# Reading the interface between a minibinder and a DUF5655 protein

Our target is a DUF5655 domain-containing protein from unclassified Acidobacteriota: MSAKKTKRDRPAKRKPPTMRERPKMPPVSEEMKQWSAMLKTELIGWPQVTSRPMFGMSGMYRRKKIFAALPVTRGFDASSSIIFRFDPMPADLNQRALKEPRITPGTRWFSFEIQSTEDLRDALWWLNQAYEAAKK

We start from this 89-residue minibinder: MFMVEAMEDRGDESVYVASAMGETPEELVEKFAKVVEELEEYGYLKIDYLNVYYDGDLEELELDEVTDEEELKEALKKLEKLLKEMAER

Structure prediction before any mutation:
Amino acid sequence: MSAKKTKRDRPAKRKPPTMRERPKMPPVSEEMKQWSAMLKTELIGWPQVTSRPMFGMSGMYRRKKIFAALPVTRGFDASSSIIFRFDPMPADLNQRALKEPRITPGTRWFSFEIQSTEDLRDALWWLNQAYEAAKK
Amino acid sequence: MFMVEAMEDRGDESVYVASAMGETPEELVEKFAKVVEELEEYGYLKIDYLNVYYDGDLEELELDEVTDEEELKEALKKLEKLLKEMAER
């Protein structure tokens, strides 16, 4: 807190109502929350990984560079998808992503839909690729 | 659709502060400014970072603990610049 900041002398008030315009993102099933928790537990153990909340998800960072987001209370484009980031997407990984029916490609953010616990292995592979790309 | 979410870092957790949506950078900044200026008037304003979304792209804007009107004006300028950059991608 900066010592040079000044504020008008006003009595403390209750927190304002929650009537703010909040983005409506898809809600997340209990099953997806469990999958996200399992994935987060793994990722947090990787070197230099931290997390911060974002839009109802856990944003996953390597150092200060975001490489993924895992749904917690809200999903990004589907209720059971994780997202991961490449900037830029390497050509070989892009070709693989285009052939992967669980992936919805974007420019920098790619979503991977998890339909069963078996999909977590492949999800971790993609998350690791994004993590490796984020080392700079 | 542009979206912004402001967060307060309380050390061991981050807490939602405010959010807004808009069709343009200018509209989003206007709507967001209204919400956060109201918080500032009540003495609740403390923003440590902004999460920003546009067209399938997510960004984070790290701020220097925004608690007053002057700091908020600077943060809003940074936000608008980022939104316009994202729109041009």
């Amino acid at each position: 807190m900066s010592a040079k900041k000044t504020k008008r002398d006003r009595p403390a008030k209750r927190k304002p109502p929650t009537m703010r315009e909040r983005p409506k993102m898809p809600p997340v099933s209990e099953e997806m929350k469990q999958w996200s928790a399992m994935l987060k537990t793994e990722l947090i153990g990787w070197p230099q990984v931290t997390s911060r909340p974002m839009f109802g998800m856990s944003g996953m960072y390597r150092r200060k560079k975001i490489f993924a987001a895992l749904p917690v209370t809200r999903g990004f484009d589907a209720s059971s998808s994780i997202i991961f980031r490449f900037d830029p997407m390497p050509a070989d990984l892009n070709q693989r992503a285009l052939k992967e029916p669980r992936i919805t490609p974007g420019t920098r953010w790619f979503s991977f839909e998890i339909q069963s616990t078996e999909d977590l292995r492949d999800a971790l592979w993609w998350l690791n690729q994004a993590y490796e790309a984020a080392k700079k | 659709m542009f979206m912004v979410e402001a967060m307060e870092d309380r050390g061991d957790e981050s807490v939602y502060v405010a959010s807004a949506m808009g069709e343009t950078p200018e509209e989003l900044v206007e709507k967001f400014a209204k919400v956060v200026e109201e918080l500032e008037e009540y003495g609740y304003l403390k923003i440590d970072y902004l999460n920003v979304y546009y067209d399938g792209d997510l960004e984070e804007l790290e701020l220097d603990e925004v608690t007053d009107e002057e700091e908020l004006k600077e943060a809003l300028k940074k936000l608008e610049k980022l939104l316009k950059e994202m729109a041009e991608r």

Let's get to know the site. The target offers a long loop rich in lysine, arginine and proline, contacted between K5 and M25. It also offers a hydrophobic patch of M54, F55, F76 and W109, with R52, R85 and R108 nearby. The binder meets the loop mainly with its first helix and second strand, and the patch mainly with its first, third and fourth strands. Acidic side chains on the fourth strand pair with the nearby arginines.

Every structure here is computed rather than measured, as is every verdict on whether binding improves, weakens or holds. We compare each mutant with the working design, meaning the best so far, and carry its mutations forward only if it comes out ahead.

## The strands facing target P53 and F55

We begin with E5->F + Y53->M, which is predicted to bind far worse. In the starting binder, E5 hydrogen-bonds to the backbone of target F55 and rests against that residue, while Y53 lies against target F55 and F76. The mutant cannot be placed reliably on the target, so we have no new contacts to compare.

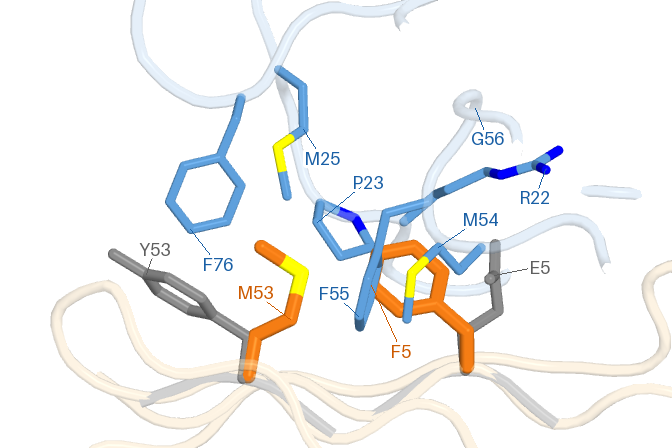
E5->F + Y53->M laid onto the earlier pose near target M25, F55 and F76, with old side chains gray, new ones orange and target residues blue. Dashes in these pictures mark polar contacts in a single prediction; only those that persist from model to model count as bonds in the text.

Y49->E + D57->M is computed to be strongly unfavorable. Binder Y49 normally leans on target R52 and hydrogen-bonds to the P53 backbone, and binder D57 pairs with target R108 and hydrogen-bonds to W109. Losing either set could matter, but the mutant's position is too uncertain to tell.

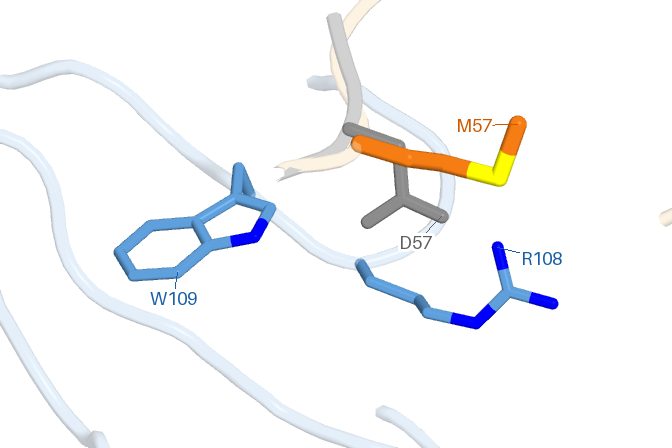
D57->M laid onto the earlier pose, beside target R108 and W109.

With S14->I + Y49->D, predicted binding is much worse. Both original residues contact target P53, and again no dependable complex emerges. The two mutants with an acid at binder position 49 hint that charge cannot replace the tyrosine ring beside target R52, although neither tests that alone.

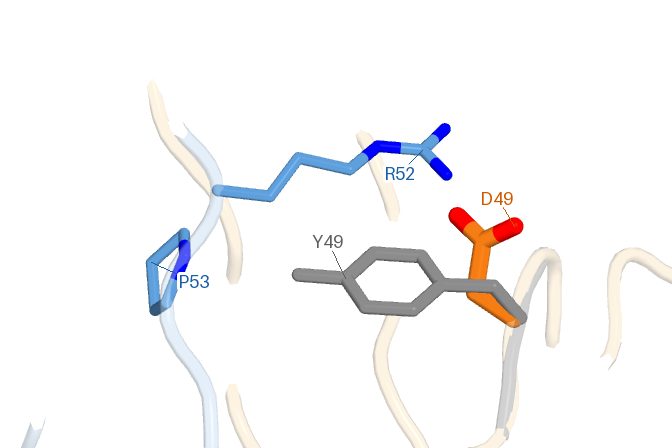
Y49->D laid onto the earlier pose, with target R52 and P53.

Now take D9->L + Y53->M, which is predicted to bind better and becomes the working design. Binder position 9 only grazes target R52 either way. Binder M53 keeps its contact with target F55 and trades F76 for M25, so a flexible hydrophobic chain may suit this surface. We cannot divide the credit, but methionine is evidently tolerated, which turns suspicion in our first mutant toward E5->F.

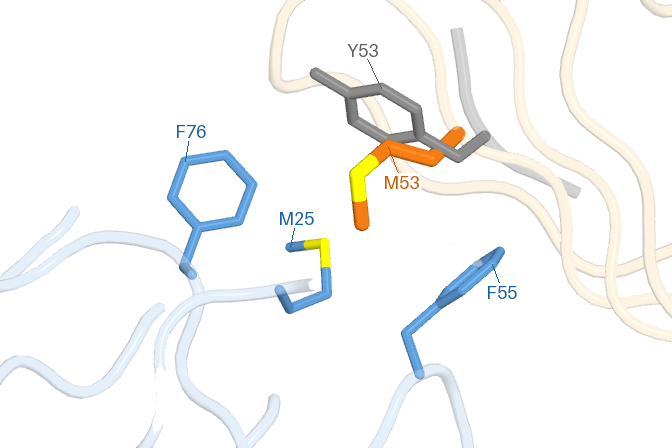
Y53->M among target M25, F55 and F76.

## The target's long loop and the region around R108

S19->A + V35->E is computed to be about neutral, so we leave it aside. The old side chains hardly reach the target. Binder A19 now sits against target R22 and P23, and binder E35 against target R20, though without a salt bridge. Closer contact alone brings no predicted gain here.

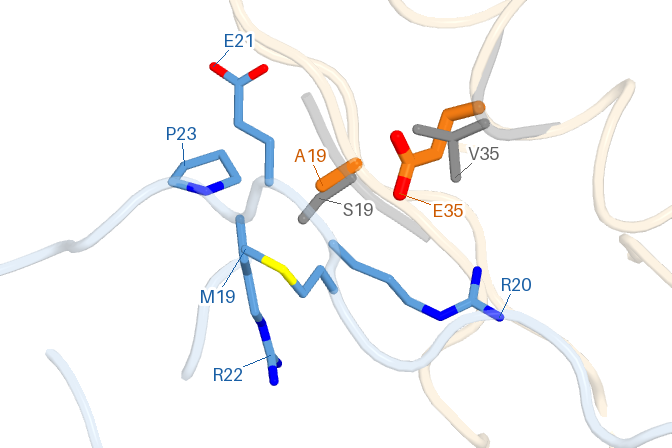
S19->A + V35->E beside target R20, E21, R22 and P23.

For E59->H + R89->G, the prediction is far worse binding. Binder H59 loses the salt bridge that glutamate makes with target R85. Glycine at 89 removes a positive charge near target R108, but also nearly all the packing there. These losses apparently outweigh both the relief of repulsion and a new contact between binder D57 and target W109.

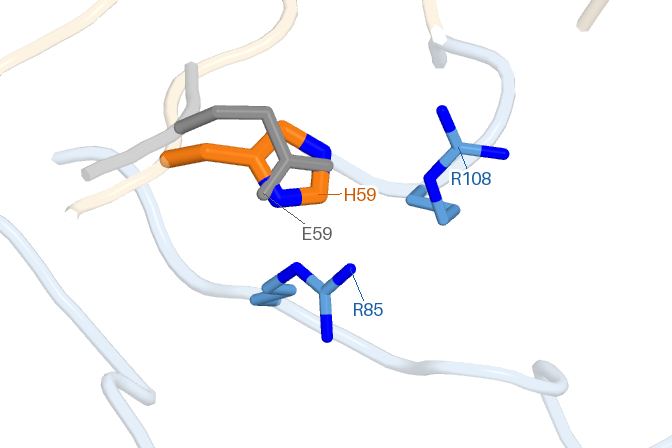
E59->H with target R85 and R108.

Y44->K + L58->F is computed to be unfavorable. Binder Y44 lies along target R14 and P16 and hydrogen-bonds to the R14 backbone, whereas lysine finds no lasting partner in this positive loop. Binder F58 adds target M54 and I66 to its neighbors, but loses a backbone hydrogen bond to W109. The bridge from binder E59 to target R85 also goes, so the wider hydrophobic contact seems not to repay the losses.

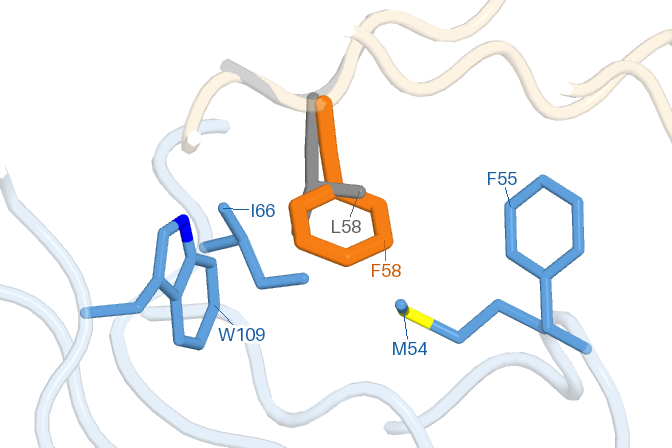
L58->F near target M54, F55, I66 and W109, with the old binder laid onto the new pose.

S19->A + V35->E + L39->V is computed to be favorable, and we keep all three. Binder A19 touches target R22, and binder E35 now forms a salt bridge with target R20, despite lying against the like-charged E21. Binder position 39 moves from target P16 and P17 to K15. Elsewhere, binder E8 pairs with target R14 and binder Y16 reaches target P17, although binder R10 also ends up near the positive R14.

Because the first two mutations are neutral as a pair, L39->V makes the difference in this background. Perhaps the shorter side chain lets the loop settle differently along the helix.

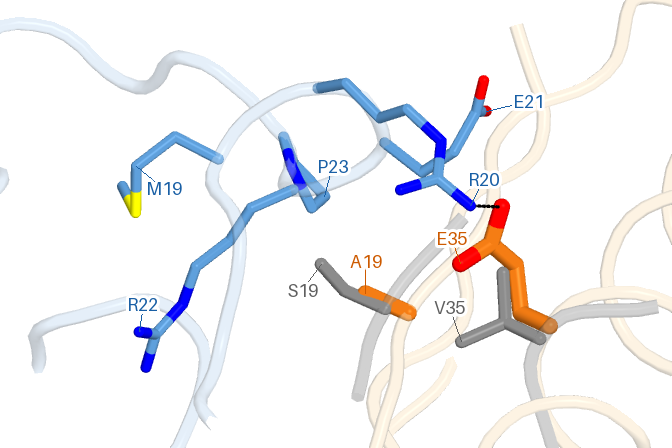
S19->A + V35->E against the target stretch from M19 to P23.

Next comes L9->D + R89->Y, predicted to bind better, and both mutations join the working design. The restored binder D9 now forms a salt bridge with target R52, which leucine only brushes. Binder Y89 still lies against target R108, but without bringing a positive charge to it. Both changes make electrostatic sense, and either could supply the gain.

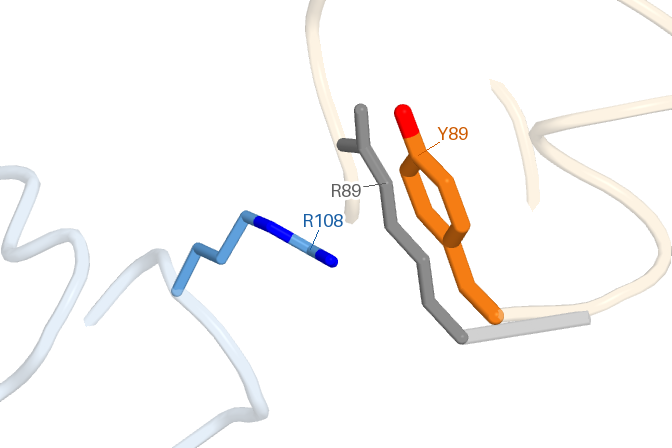
R89->Y beside target R108.

## Target R52, R14 and the hydrophobic patch

E62->Y + Y89->Q is predicted to bind much worse. Neither new side chain holds on to the target, so binder position 62 loses its salt bridge with target R52, and position 89 its packing against target R108. Binder D9 lets go of R52 as well. New contacts from binder M7 and Y44 apparently cannot compensate.

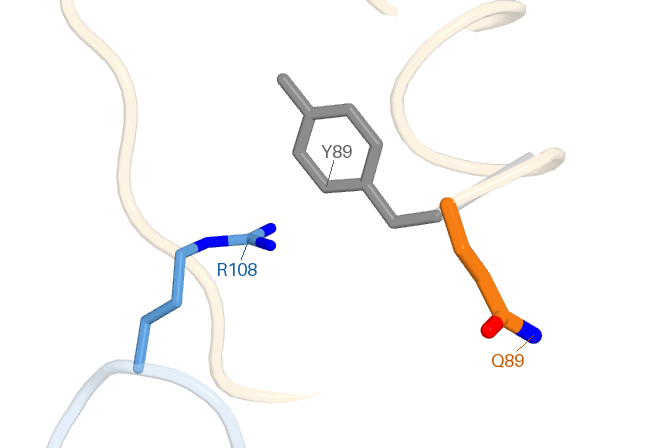
Y89->Q beside target R108.

The computed effect of E8->H + E40->I + Y49->W is unfavorable. Binder H8 gives up the salt bridge with target R14, while position 40 has little contact to lose. Binder W49 stays against target R52 but lacks tyrosine's hydrogen bond to the P53 backbone, and the bridge from binder D9 to R52 disappears. Lost polar contacts are a plausible cause.

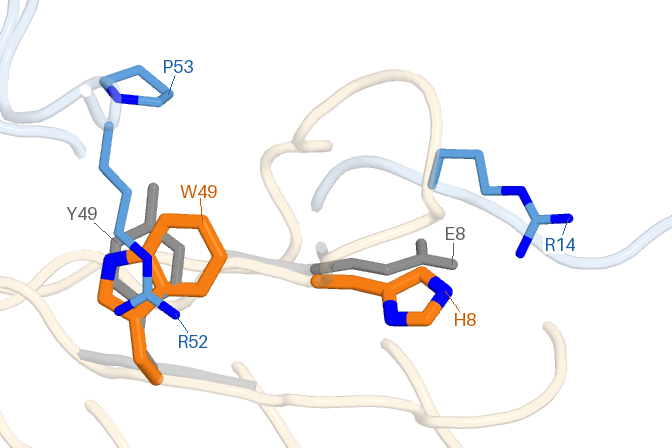
Y49->W + E8->H with target R14, R52 and P53.

N51->M + M53->E is computed to be highly unfavorable. Binder M51 still touches target M54 and F55, but cannot supply asparagine's hydrogen bond to the P53 backbone. Binder E53 loses target M25 and sets a charge against F55 and F76, where shedding water is probably costly. The binder shifts, and its first helix loses contacts with the target's loop.

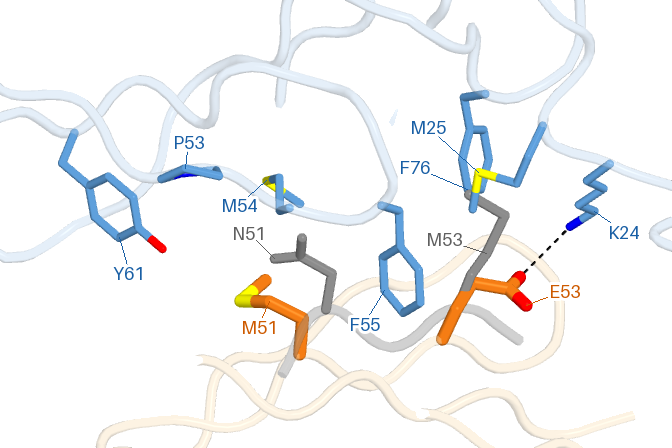
N51->M + M53->E among target M25, P53, M54, F55 and F76.

When we make E8->R + K31->Y, predicted binding is far worse. Neither new residue keeps a stable contact, and the binder changes position. Binder K31 only skims target E21 in the working design, so the likelier cause is the charge reversal at binder position 8, which removes a salt-bridge partner of target R14.

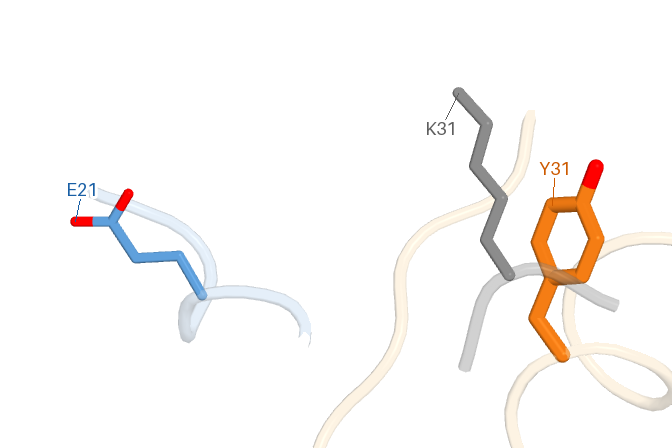
K31->Y near target E21.

## From the end of the first helix back to the strands

E40->W + Y42->E + Y44->Q is predicted to bind worse. The two binder tyrosines together cover target A12 through P16, with Y44 hydrogen-bonding to K13 and R14. Afterward, binder E42 retains only target K15, and binder Q44 scarcely reaches the target. Binder W40 finds target R8, but salt bridges to target R14 and R20 are lost. This basic loop seems to value broad aromatic surfaces as well as opposite charge.

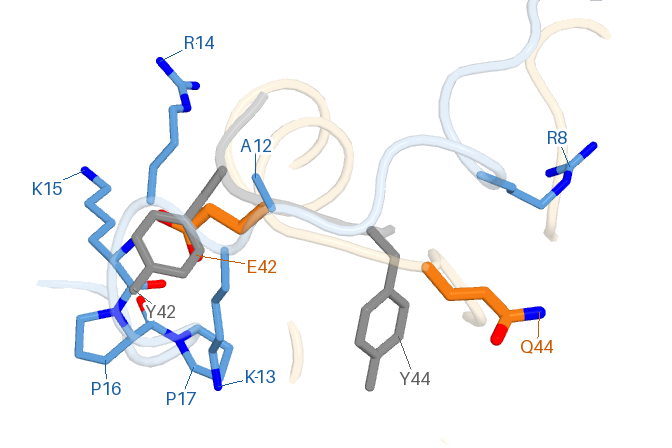
Y42->E + Y44->Q with target R8 and the stretch from A12 to P17.

Consider V4->A + E5->R + D57->P, computed to be strongly unfavorable. In the working design, binder V4 is marginal, E5 engages target F55, and D57 pairs with target R108. The mutant has no trustworthy placement to inspect. We can only infer that removing acids near a positive surface, or constraining a strand with proline, is costly.

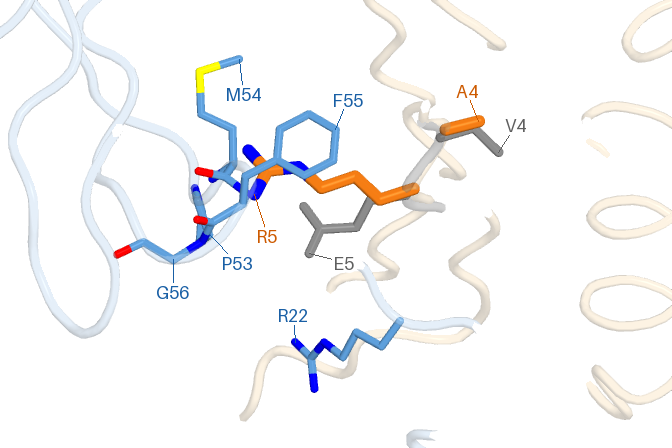
E5->R + V4->A laid onto the earlier pose, near target R22, P53, M54 and F55.

For E40->D + G43->N, the computed change is unfavorable. Both binder positions are at the fringe of the interface before and after, so their own contacts explain little. Binder E38 and V39 do lose target K15, and binder Y42 loses target K13, suggesting an indirect disturbance around the end of the helix.

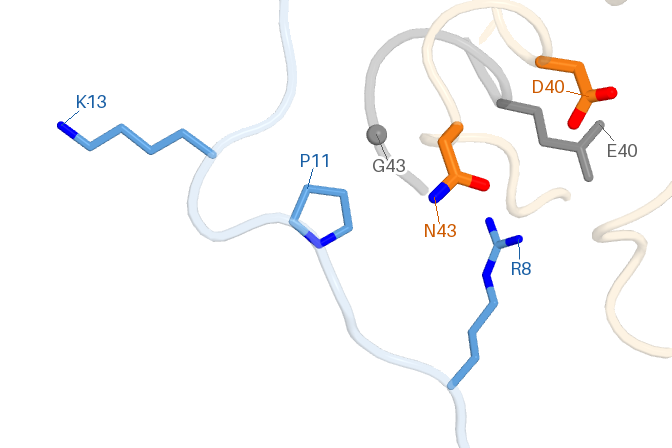
G43->N + E40->D near target R8, P11 and K13.

G43->A + N51->Y is predicted to bind far worse. Binder G43 has only glancing contacts, whereas N51 hydrogen-bonds to the backbone of target P53 and nestles against M54 and F55. A bulky ring may not fit there, but the mutant's binding mode is unresolved, and losing the glycine may also contribute.

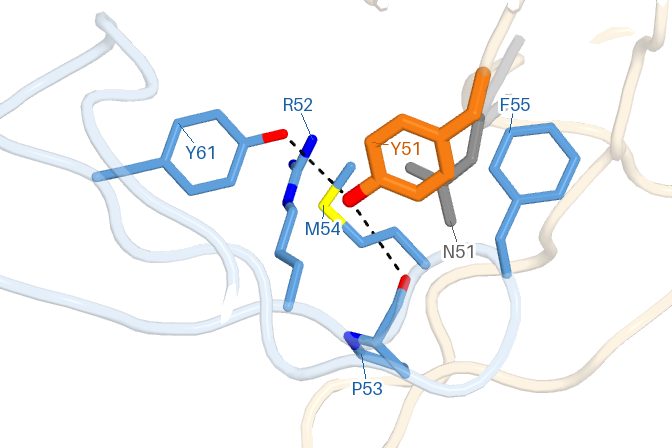
N51->Y with target R52, P53, M54, F55 and Y61.

D9->T + Y16->L is computed to be unfavorable. Binder T9 has no charge with which to bridge to target R52, and binder L16 loses tyrosine's contacts with target P17 and R22. The first helix also sheds some packing against the loop, so either side of the interface could be responsible.

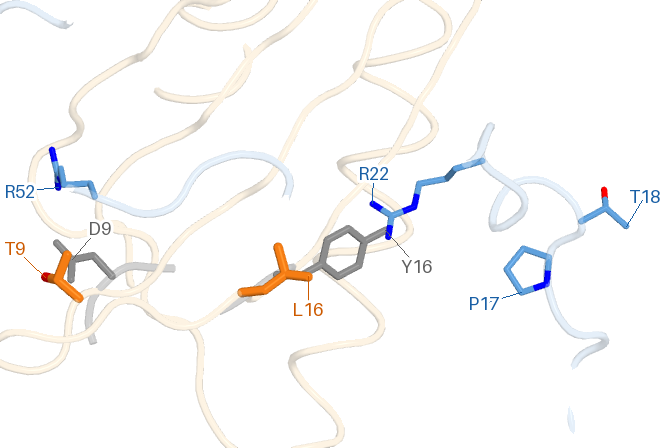
Y16->L + D9->T with target P17, R22 and R52.

With Y16->K + M21->H + N51->V, the design is predicted to bind much worse. Binder K16 leaves target P17 and R22, and binder H21 leaves target P23. Binder V51 stays against target M54 and F55 but loses the hydrogen bond to P53. The binder shifts, and its E8 and D9 salt bridges break, which suggests damage spreading beyond the mutated positions.

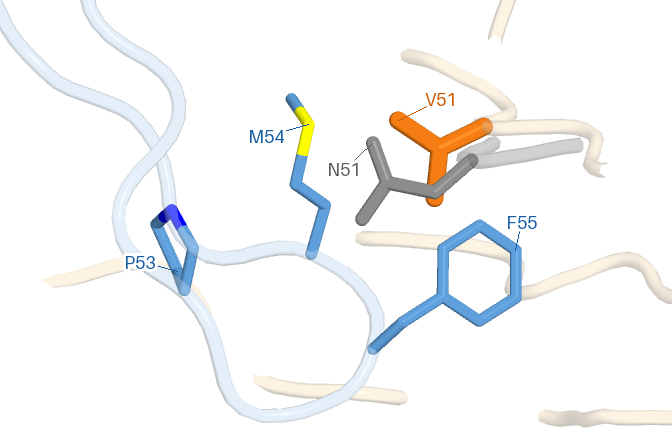
N51->V beside target P53, M54 and F55.

## What this target asks of a binder

The best design of the series carries S19->A + V35->E + L39->V + Y53->M + R89->Y. It is predicted to bind far better than the start, and its interface is modelled with confidence.

Here is its sequence: MFMVEAMEDRGDESVYVAAAMGETPEELVEKFAKEVEEVEEYGYLKIDYLNVMYDGDLEELELDEVTDEEELKEALKKLEKLLKEMAEY

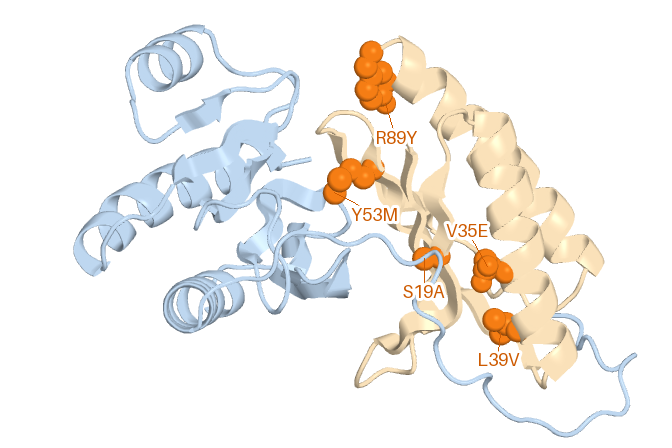
The whole final complex, with the target pale blue, the binder pale orange and side chains that differ from the start as orange spheres.

Since the mutations come in groups, our lessons about single positions are inferences. At the target's hydrophobic patch, the predictions favor nonpolar side chains such as binder M53 and L58. Beside them, they favor binder E5, Y49 and N51, which combine packing with hydrogen bonds to the target backbone. Every mutant that replaces one of those three is predicted to bind worse.

Around the target's arginines, the predictions favor acids: binder D9, E60 and E62 for R52, E59 for R85, D57 for R108, E8 for R14, and E35 and E38 for R20. A neutral ring at binder position 89 also appears to suit target R108. Along the long loop, they favor binder tyrosines at 16, 42 and 44, a compact valine at 39 in company with A19 and E35, and probably glycine at 43.

What the predictions discourage is removing or reversing the paired acids, placing a charge against the target's phenylalanines, and trading an interface tyrosine for an acid merely because a positive residue is nearby.